User: The target is the CRISPR-associated endoribonuclease Cas2 from a Thermoplasmatota archaeon.

Target sequence: MYVVVVYDADSHEREIIRAILMRRLHWIQNSVFAGEVTQVAAKDLRDSLTKFVQESKVTFWMFDRKPDTFQIGTQDDEESIFM

Starting antibody Fv, numbered sequentially along each chain: VH: EVQLVESGGGLVQPGGSLRLSCAASGFTLSDYDIHWVRQAPGKGLEWVAVIYLEVNRTAYADSVKGRFTISADTSKNTAYLQMNSLRAEDTAVYYCARDSSSSLQGFDYWGQGTLVTVSS VL: DIQMTQSPSSLSASVGDRVTITCRASQDISDYLAWYQQKPGKAPKLLIYSASSLQSGVPSRFSGSGSGTDFTLTISSLQPEDFATYYCQQTLIAPFTFGQGTKVEIK

In silico complex, binder last:
Amino acid sequence: MYVVVVYDADSHEREIIRAILMRRLHWIQNSVFAGEVTQVAAKDLRDSLTKFVQESKVTFWMFDRKPDTFQIGTQDDEESIFM
Amino acid sequence: EVQLVESGGGLVQPGGSLRLSCAASGFTLSDYDIHWVRQAPGKGLEWVAVIYLEVNRTAYADSVKGRFTISADTSKNTAYLQMNSLRAEDTAVYYCARDSSSSLQGFDYWGQGTLVTVSS
Amino acid sequence: DIQMTQSPSSLSASVGDRVTITCRASQDISDYLAWYQQKPGKAPKLLIYSASSLQSGVPSRFSGSGSGTDFTLTISSLQPEDFATYYCQQTLIAPFTFGQGTKVEIK
Repeated sequence: MYVVVVYDADSHEREIIRAILMRRLHWIQNSVFAGEVTQVAAKDLRDSLTKFVQESKVTFWMFDRKPDTFQIGTQDDEESIFM
Repeated sequence: EVQLVESGGGLVQPGGSLRLSCAASGFTLSDYDIHWVRQAPGKGLEWVAVIYLEVNRTAYADSVKGRFTISADTSKNTAYLQMNSLRAEDTAVYYCARDSSSSLQGFDYWGQGTLVTVSS
Repeated sequence: DIQMTQSPSSLSASVGDRVTITCRASQDISDYLAWYQQKPGKAPKLLIYSASSLQSGVPSRFSGSGSGTDFTLTISSLQPEDFATYYCQQTLIAPFTFGQGTKVEIK
């Protein structure tokens, strides 16, 4: 399955959310991760985030396959975000 | 049978370089997170590096950041630790270890370790 | 970084004793904690994962408890083969730090 995760966080929950997602998903842009995962890995991500998320919003968009995607604008790299 | 075997340890002078190998058998390396952990003689365990092979992402302990590089060759089912600018405090037994299945559950399989000695 | 503090650094106990080792995390790690046993000259062995789940093949005299910041490894009846050093590790955020270890000696 293909998963896109979008979140809105402004506490130290942001660091934990990113740490959990970066293990299994590709960084797309600020607060957006996406990638191909198994159903088990997707459930593990949701379960882990459920344990820590109290004030943030985290949305999982789950697809049978990767949707058609194109990107407009200047690309940042992951390293500049996690410094 | 799941097995990890480290190799490439030895004696090296300060400022030198060494590449460690971690050969995996009994499982597909790219299905797991692979870690390096070191233990200085008579000391505790120190986490060194991880590679998240599903997304090809790495992370490092501050003590080795910029000097060590974790990598993998999935066609050889082998992970590596390239160690550059070695210091005396890098002297340790180096273990590779596998994350126990899905994320965040600890290291269920470890290699036997390989000794790296950094000395004049 | 998350600091992991173990207590005690060492202990001596008799066969049959109940042994308790504690581990404290510098921030909330929920149940993302593992316990390892290491015997001299050997690689560490996973005992407990997710704070309280017993790894396959590990004797039932080992148990783990705790969540958040305070964790405990208990050996209900110490055996001669339990002479080892024990480590906790947080498994939540890199760097995946270990405690400093607890050496258990049999009297």

Reply: Every structure and binding verdict here is a computed prediction, not a measurement.

User: Round 1 combines VH D33M and R57A. Asp33 forms a salt bridge with target Arg24; Arg57 forms one with target Glu78 and hydrogen-bonds to the Met22 and Leu25 backbone. Favourable or unfavourable?

Reply: Strongly unfavourable, as predicted against the starting reference. No reliable pose emerges. Neither new side chain can make those polar bonds, but either loss could be responsible.

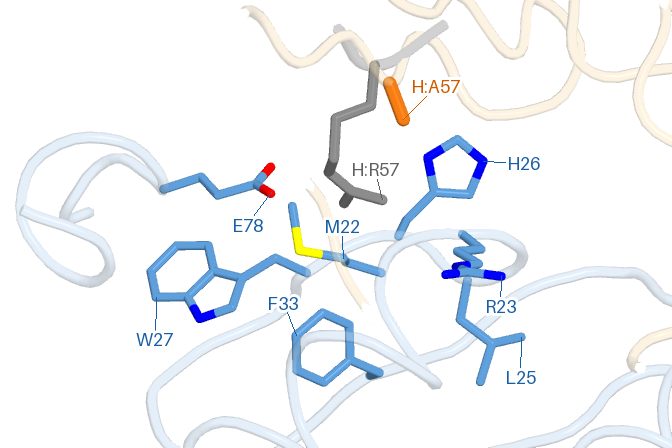
VH R57A overlaid on the earlier pose near target Met22, Leu25 and Glu78, with the old side chain gray, the new orange and target residues blue. Dashes in these pictures mark polar contacts in a single prediction; the text follows the consensus of the predictions, so the two can differ.

User: VL Ile93 rests against target Ala19. Does I93E strengthen binding?

Reply: No, predicted binding gets much weaker, with no dependable pose. A charge probably suits this small nonpolar contact poorly, especially with target Glu15 nearby.

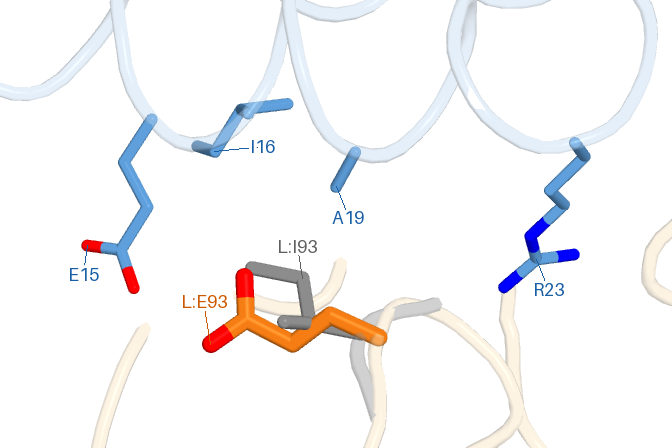
VL I93E overlaid on the earlier pose near target Glu15, Ile16 and Ala19.

User: Which way does binding move with VH R57K plus VL I93P, replacing the same backbone-binding arginine and Ala19-touching isoleucine?

Reply: Sharply downward in the prediction, and the pose is uncertain. Lysine keeps the charge with fewer hydrogen-bonding options, while proline may distort CDR-L3. Their effects can't be separated.

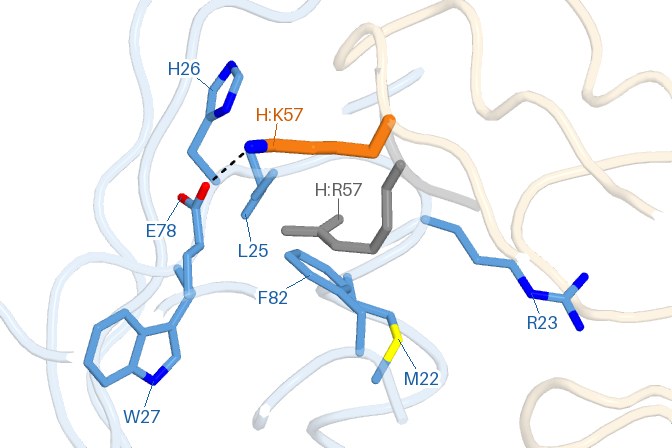
VH R57K near target Met22, Leu25 and Glu78.

User: Next come VH R57Q and S103I. Arg57 holds the target backbone and Glu78, while Ser103 only grazes target Arg23 and Arg24. Do they improve, impair or maintain binding?

Reply: They are predicted to improve it, and become the reference. Gln57 gives up the salt bridge but hydrogen-bonds to the backbone of target Met22, Leu25 and Trp27, and touches Phe82. Ile103 packs against target Arg24, Asp44 and Leu45. An amide that both donates and accepts hydrogen bonds suits exposed backbone, and isoleucine adds nonpolar packing, so either may help.

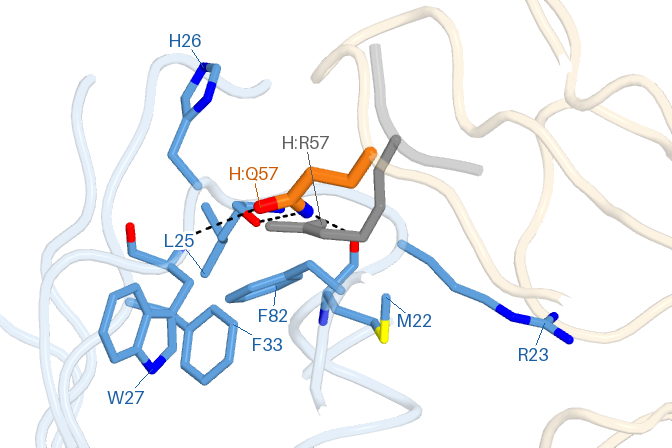
VH R57Q near target Met22, Leu25, Trp27 and Phe82.

User: VH Thr58 skims target Met22 and Phe82, and VL Ile93 now contacts target Glu15, Ile16 and Ala19. Keep or cut VH T58L with VL I93V?

Reply: Cut; modelled binding worsens. Leu58 adds little, Val93 retains only Ala19, and VH Lys65 loses target Met83. Valine's shorter reach may contribute.

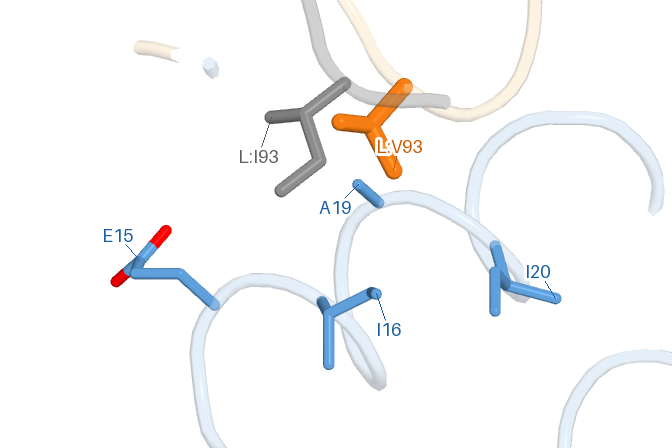
VL I93V near target Glu15, Ile16 and Ala19.

User: VH Gln57 bonds to the target backbone, and VH Leu104 lies against target Arg23. Could Q57W with L104D boost binding?

Reply: No, a large drop is predicted. Trp57 touches target Met22 but loses the backbone bonds. Asp104 gains a salt bridge to Arg23 yet sits near the target's Asp44, where repulsion may offset it.

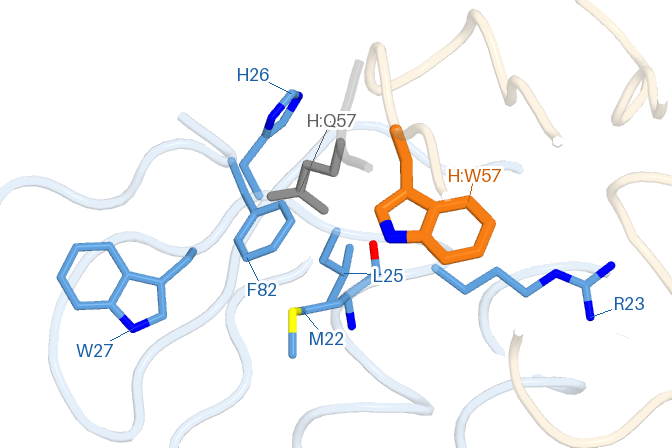
VH Q57W near target Met22, Leu25 and Trp27.

User: VH Ile103 contacts target Arg24, Asp44 and Leu45. Is I103V favourable?

Reply: It looks neutral in the prediction, so the reference stands. Valine loses Leu45 but keeps the others, suggesting a smaller branched side chain suffices.

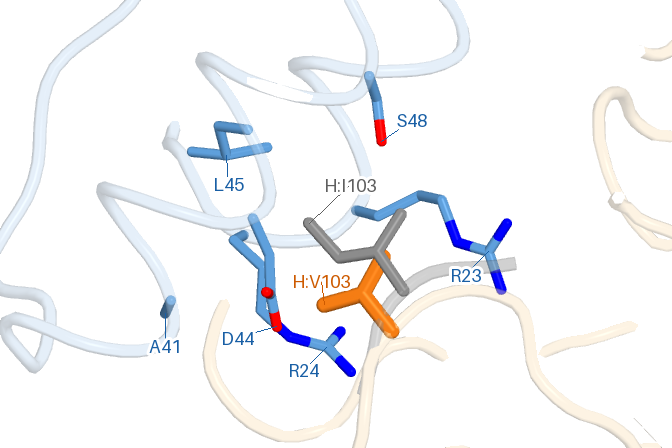
VH I103V near target Arg24, Asp44 and Leu45.

User: Round 8 brings VH E54S with VL D28Y and A94P. Glu54 forms a salt bridge with target Arg24, Asp28 brushes target Phe52, and Ala94 has no lasting contact. Does binding strengthen?

Reply: Yes, predicted binding strengthens, making this the reference. Tyr28 packs against Phe52, Ser54 gives up the salt bridge, and Pro94 just reaches target Ala19. Aromatic packing or a stiffer CDR-L3 could explain the gain, but no mutation is isolated.

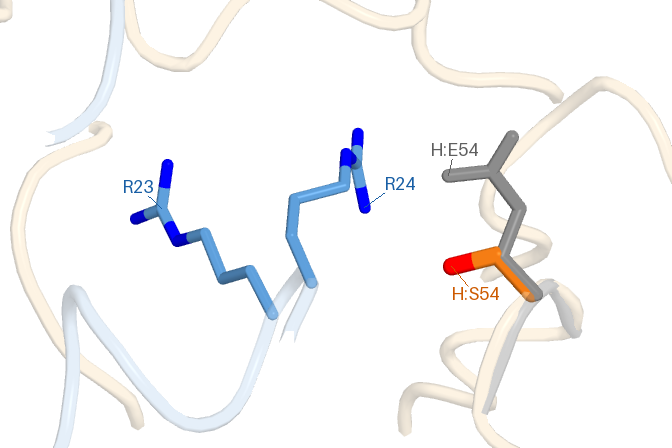
VH E54S near target Arg23 and Arg24.

User: VL Tyr32 hydrogen-bonds to target Ser48 and leans on Lys51 and Phe52. Where does binding move with Y32V?

Reply: Upward, by the prediction, and this becomes the reference. Val32 keeps only Phe52, but VH Ile103 gains target Arg24 and Ser48, and VH Leu104 gains target Ile20. Removing the ring plausibly lets CDR-H3 settle closer to the helices.

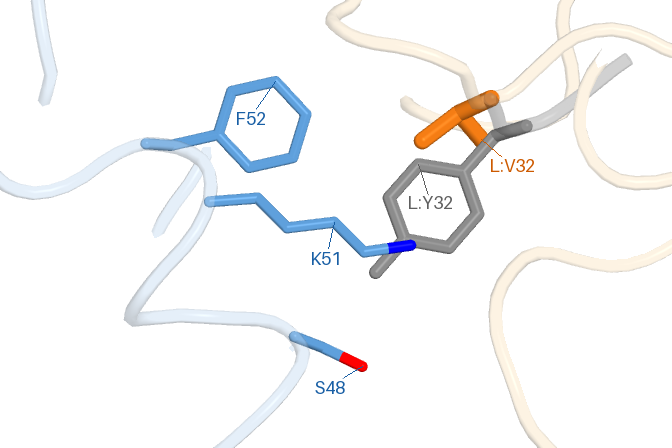
VL Y32V near target Ser48, Lys51 and Phe52.

User: VL Leu92 nestles against target Ile16, Ile20 and Phe52 while its backbone bonds to Arg23, which VL Phe96 also contacts. What is your estimate for L92G with F96Q?

Reply: They are predicted to impair binding. Gly92 keeps only the backbone bond, and Gln96 hardly reaches Arg23. Lost packing at either position could account for it.

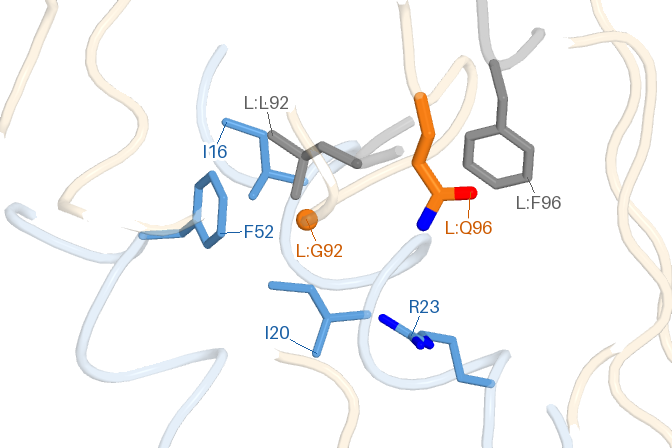
VL L92G and F96Q near target Ile16, Ile20, Arg23 and Phe52.

User: What about VL L92D alone, replacing that leucine against target Ile16, Ile20 and Phe52: keep or cut?

Reply: Cut; predicted binding is far worse. Asp92 retains Phe52 and the backbone bond but loses both isoleucines, and VH Ile103 and Leu104 lose target Ser48. Burying a carboxylate in this hydrophobic patch is probably costly.

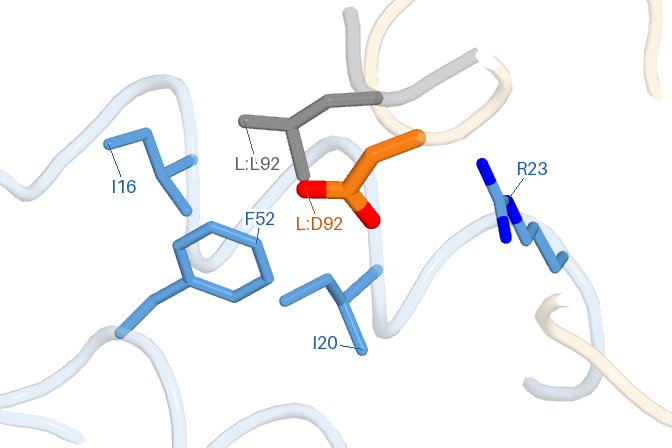
VL L92D near target Ile16, Ile20 and Phe52.

User: VH Ser54 barely reaches target Arg23 and Arg24, VL Leu92 fills the hydrophobic patch, and VL Ile93 touches target Glu15 and Ile16. Could VH S54E with VL L92W and I93F boost binding?

Reply: No, expected binding falls steeply, without a trustworthy pose. Glu54 was present in earlier references, so crowding by the neighbouring aromatics seems the likelier cause.

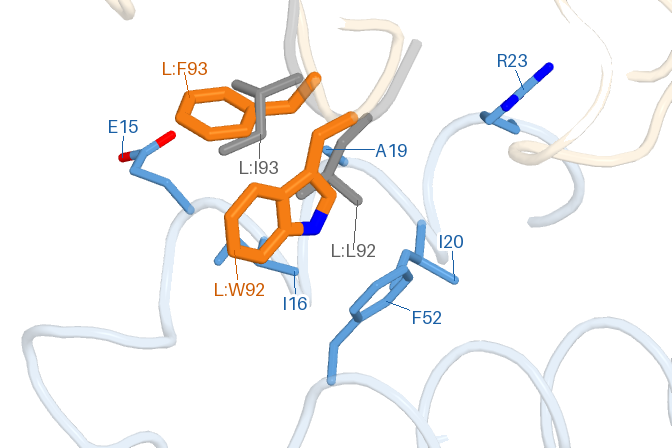
VL L92W and I93F near target Glu15, Ile16, Ile20 and Phe52.

User: VH Asp99 sits at the fringe of target Arg23, and VH Ile103 now spans target Arg23, Arg24, Asp44, Leu45 and Ser48. Is D99R with I103V favourable?

Reply: Unfavourable, the prediction says. Arg99 puts positive charge beside Arg23, which loses its contacts with VL Thr91, Leu92 and Phe96. Val103 loses Leu45 and Ser48. Since I103V looked neutral on an earlier reference, Arg99 is the stronger suspect.

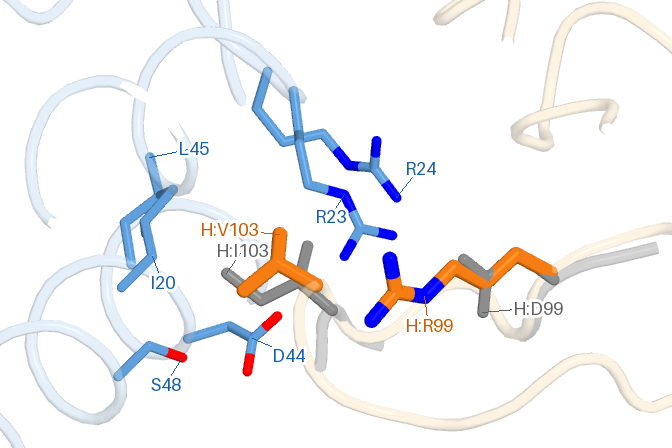
VH I103V and D99R near target Arg23, Arg24, Asp44 and Leu45.

User: VH Tyr52 lies against target Met22 and Arg23, and VL Leu92 against target Ile16, Ile20 and Phe52. Does VH Y52V with VL L92F strengthen binding?

Reply: No, modelled binding is much weaker, and the pose shifts. Val52 loses Met22, Phe92 moves onto target Glu15 and Ile16, and VH Gln57 loses its bonds to target Met22 and Trp27. Either size change may unseat the antibody, despite new salt bridges to Arg23.

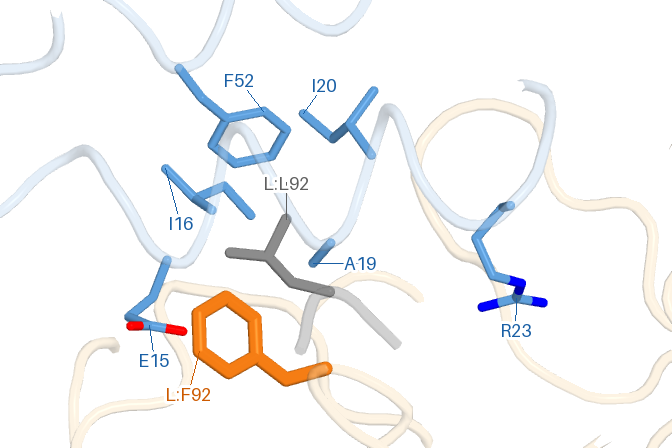
VL L92F near target Glu15, Ile16, Ile20 and Phe52.

User: VH Asp33 pairs with target Arg24, VH Gln57 bonds to the target backbone, and VL Ile93 touches target Glu15 and Ile16. Which way does binding go with VH D33E and Q57W plus VL I93N?

Reply: Far downward in the prediction, with a displaced pose. Glu33 bridges to target Arg23 and Arg24, but Trp57 loses the backbone bonds and Asn93 only skims target Ala19. The extra salt bridge apparently fails to compensate, though blame can't be assigned to one mutation.

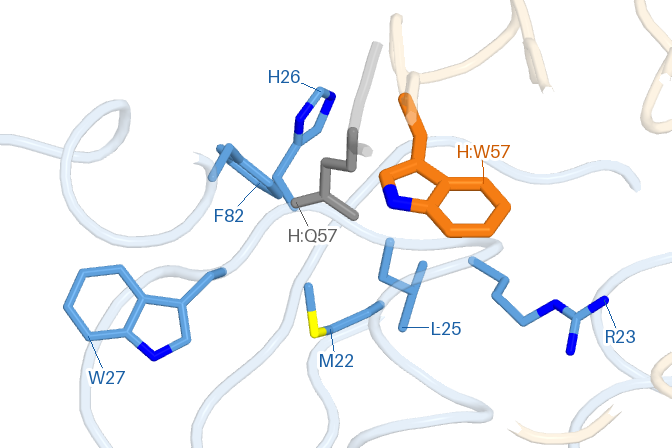
VH Q57W near target Met22, Arg23, Leu25 and Trp27.

User: Which design is best overall?

Reply: The round 9 design, carrying VH E54S, R57Q and S103I with VL D28Y, Y32V and A94P. Its interface is confidently modelled, and its predicted binding is far better than the start's.

Final sequence: VH: EVQLVESGGGLVQPGGSLRLSCAASGFTLSDYDIHWVRQAPGKGLEWVAVIYLSVNQTAYADSVKGRFTISADTSKNTAYLQMNSLRAEDTAVYYCARDSSSILQGFDYWGQGTLVTVSS VL: DIQMTQSPSSLSASVGDRVTITCRASQYISDVLAWYQQKPGKAPKLLIYSASSLQSGVPSRFSGSGSGTDFTLTISSLQPEDFATYYCQQTLIPPFTFGQGTKVEIK

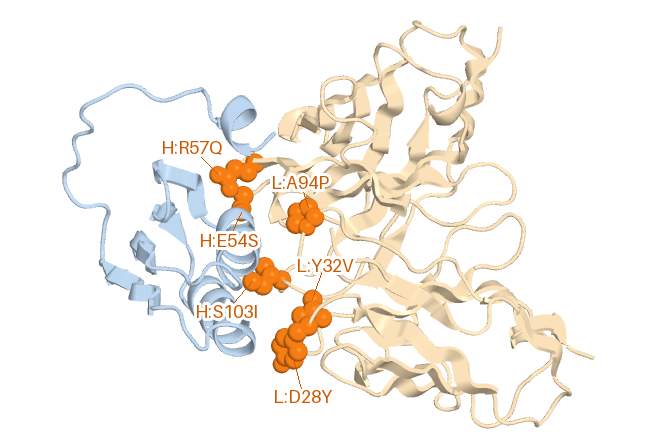
The final complex, with the target pale blue, the binder pale orange and side chains changed from the start as orange spheres.

User: What does this target want from a binder?

Reply: The predictions favour nonpolar packing on the target's helices, with polar bonds alongside. Target Ile16, Ile20 and Phe52 suit leucine at VL 92, flanked by isoleucine at VL 93. Phe52 also accommodates tyrosine at VL 28 and valine at VL 32, where the smaller residue seems to leave room for CDR-H3. There, VH 103 suits a branched hydrophobic side chain, and VH Leu104 reaches target Ile20.

The best design bonds VH Gln57 to the backbone of target Met22, Leu25 and Trp27, and pairs VH Asp33 with target Arg24 and VL Asp31 with target Lys51. It holds target Arg23 with VH Tyr52, VL Phe96 and the backbone of VL 91 and 92.

The predictions most clearly disfavour acidic residues at VL 92 or 93. On evidence from combined mutations, they also argue against aromatics there, tryptophan at VH 57, positive charge beside target Arg23, and trading packing or backbone bonds for extra salt bridges.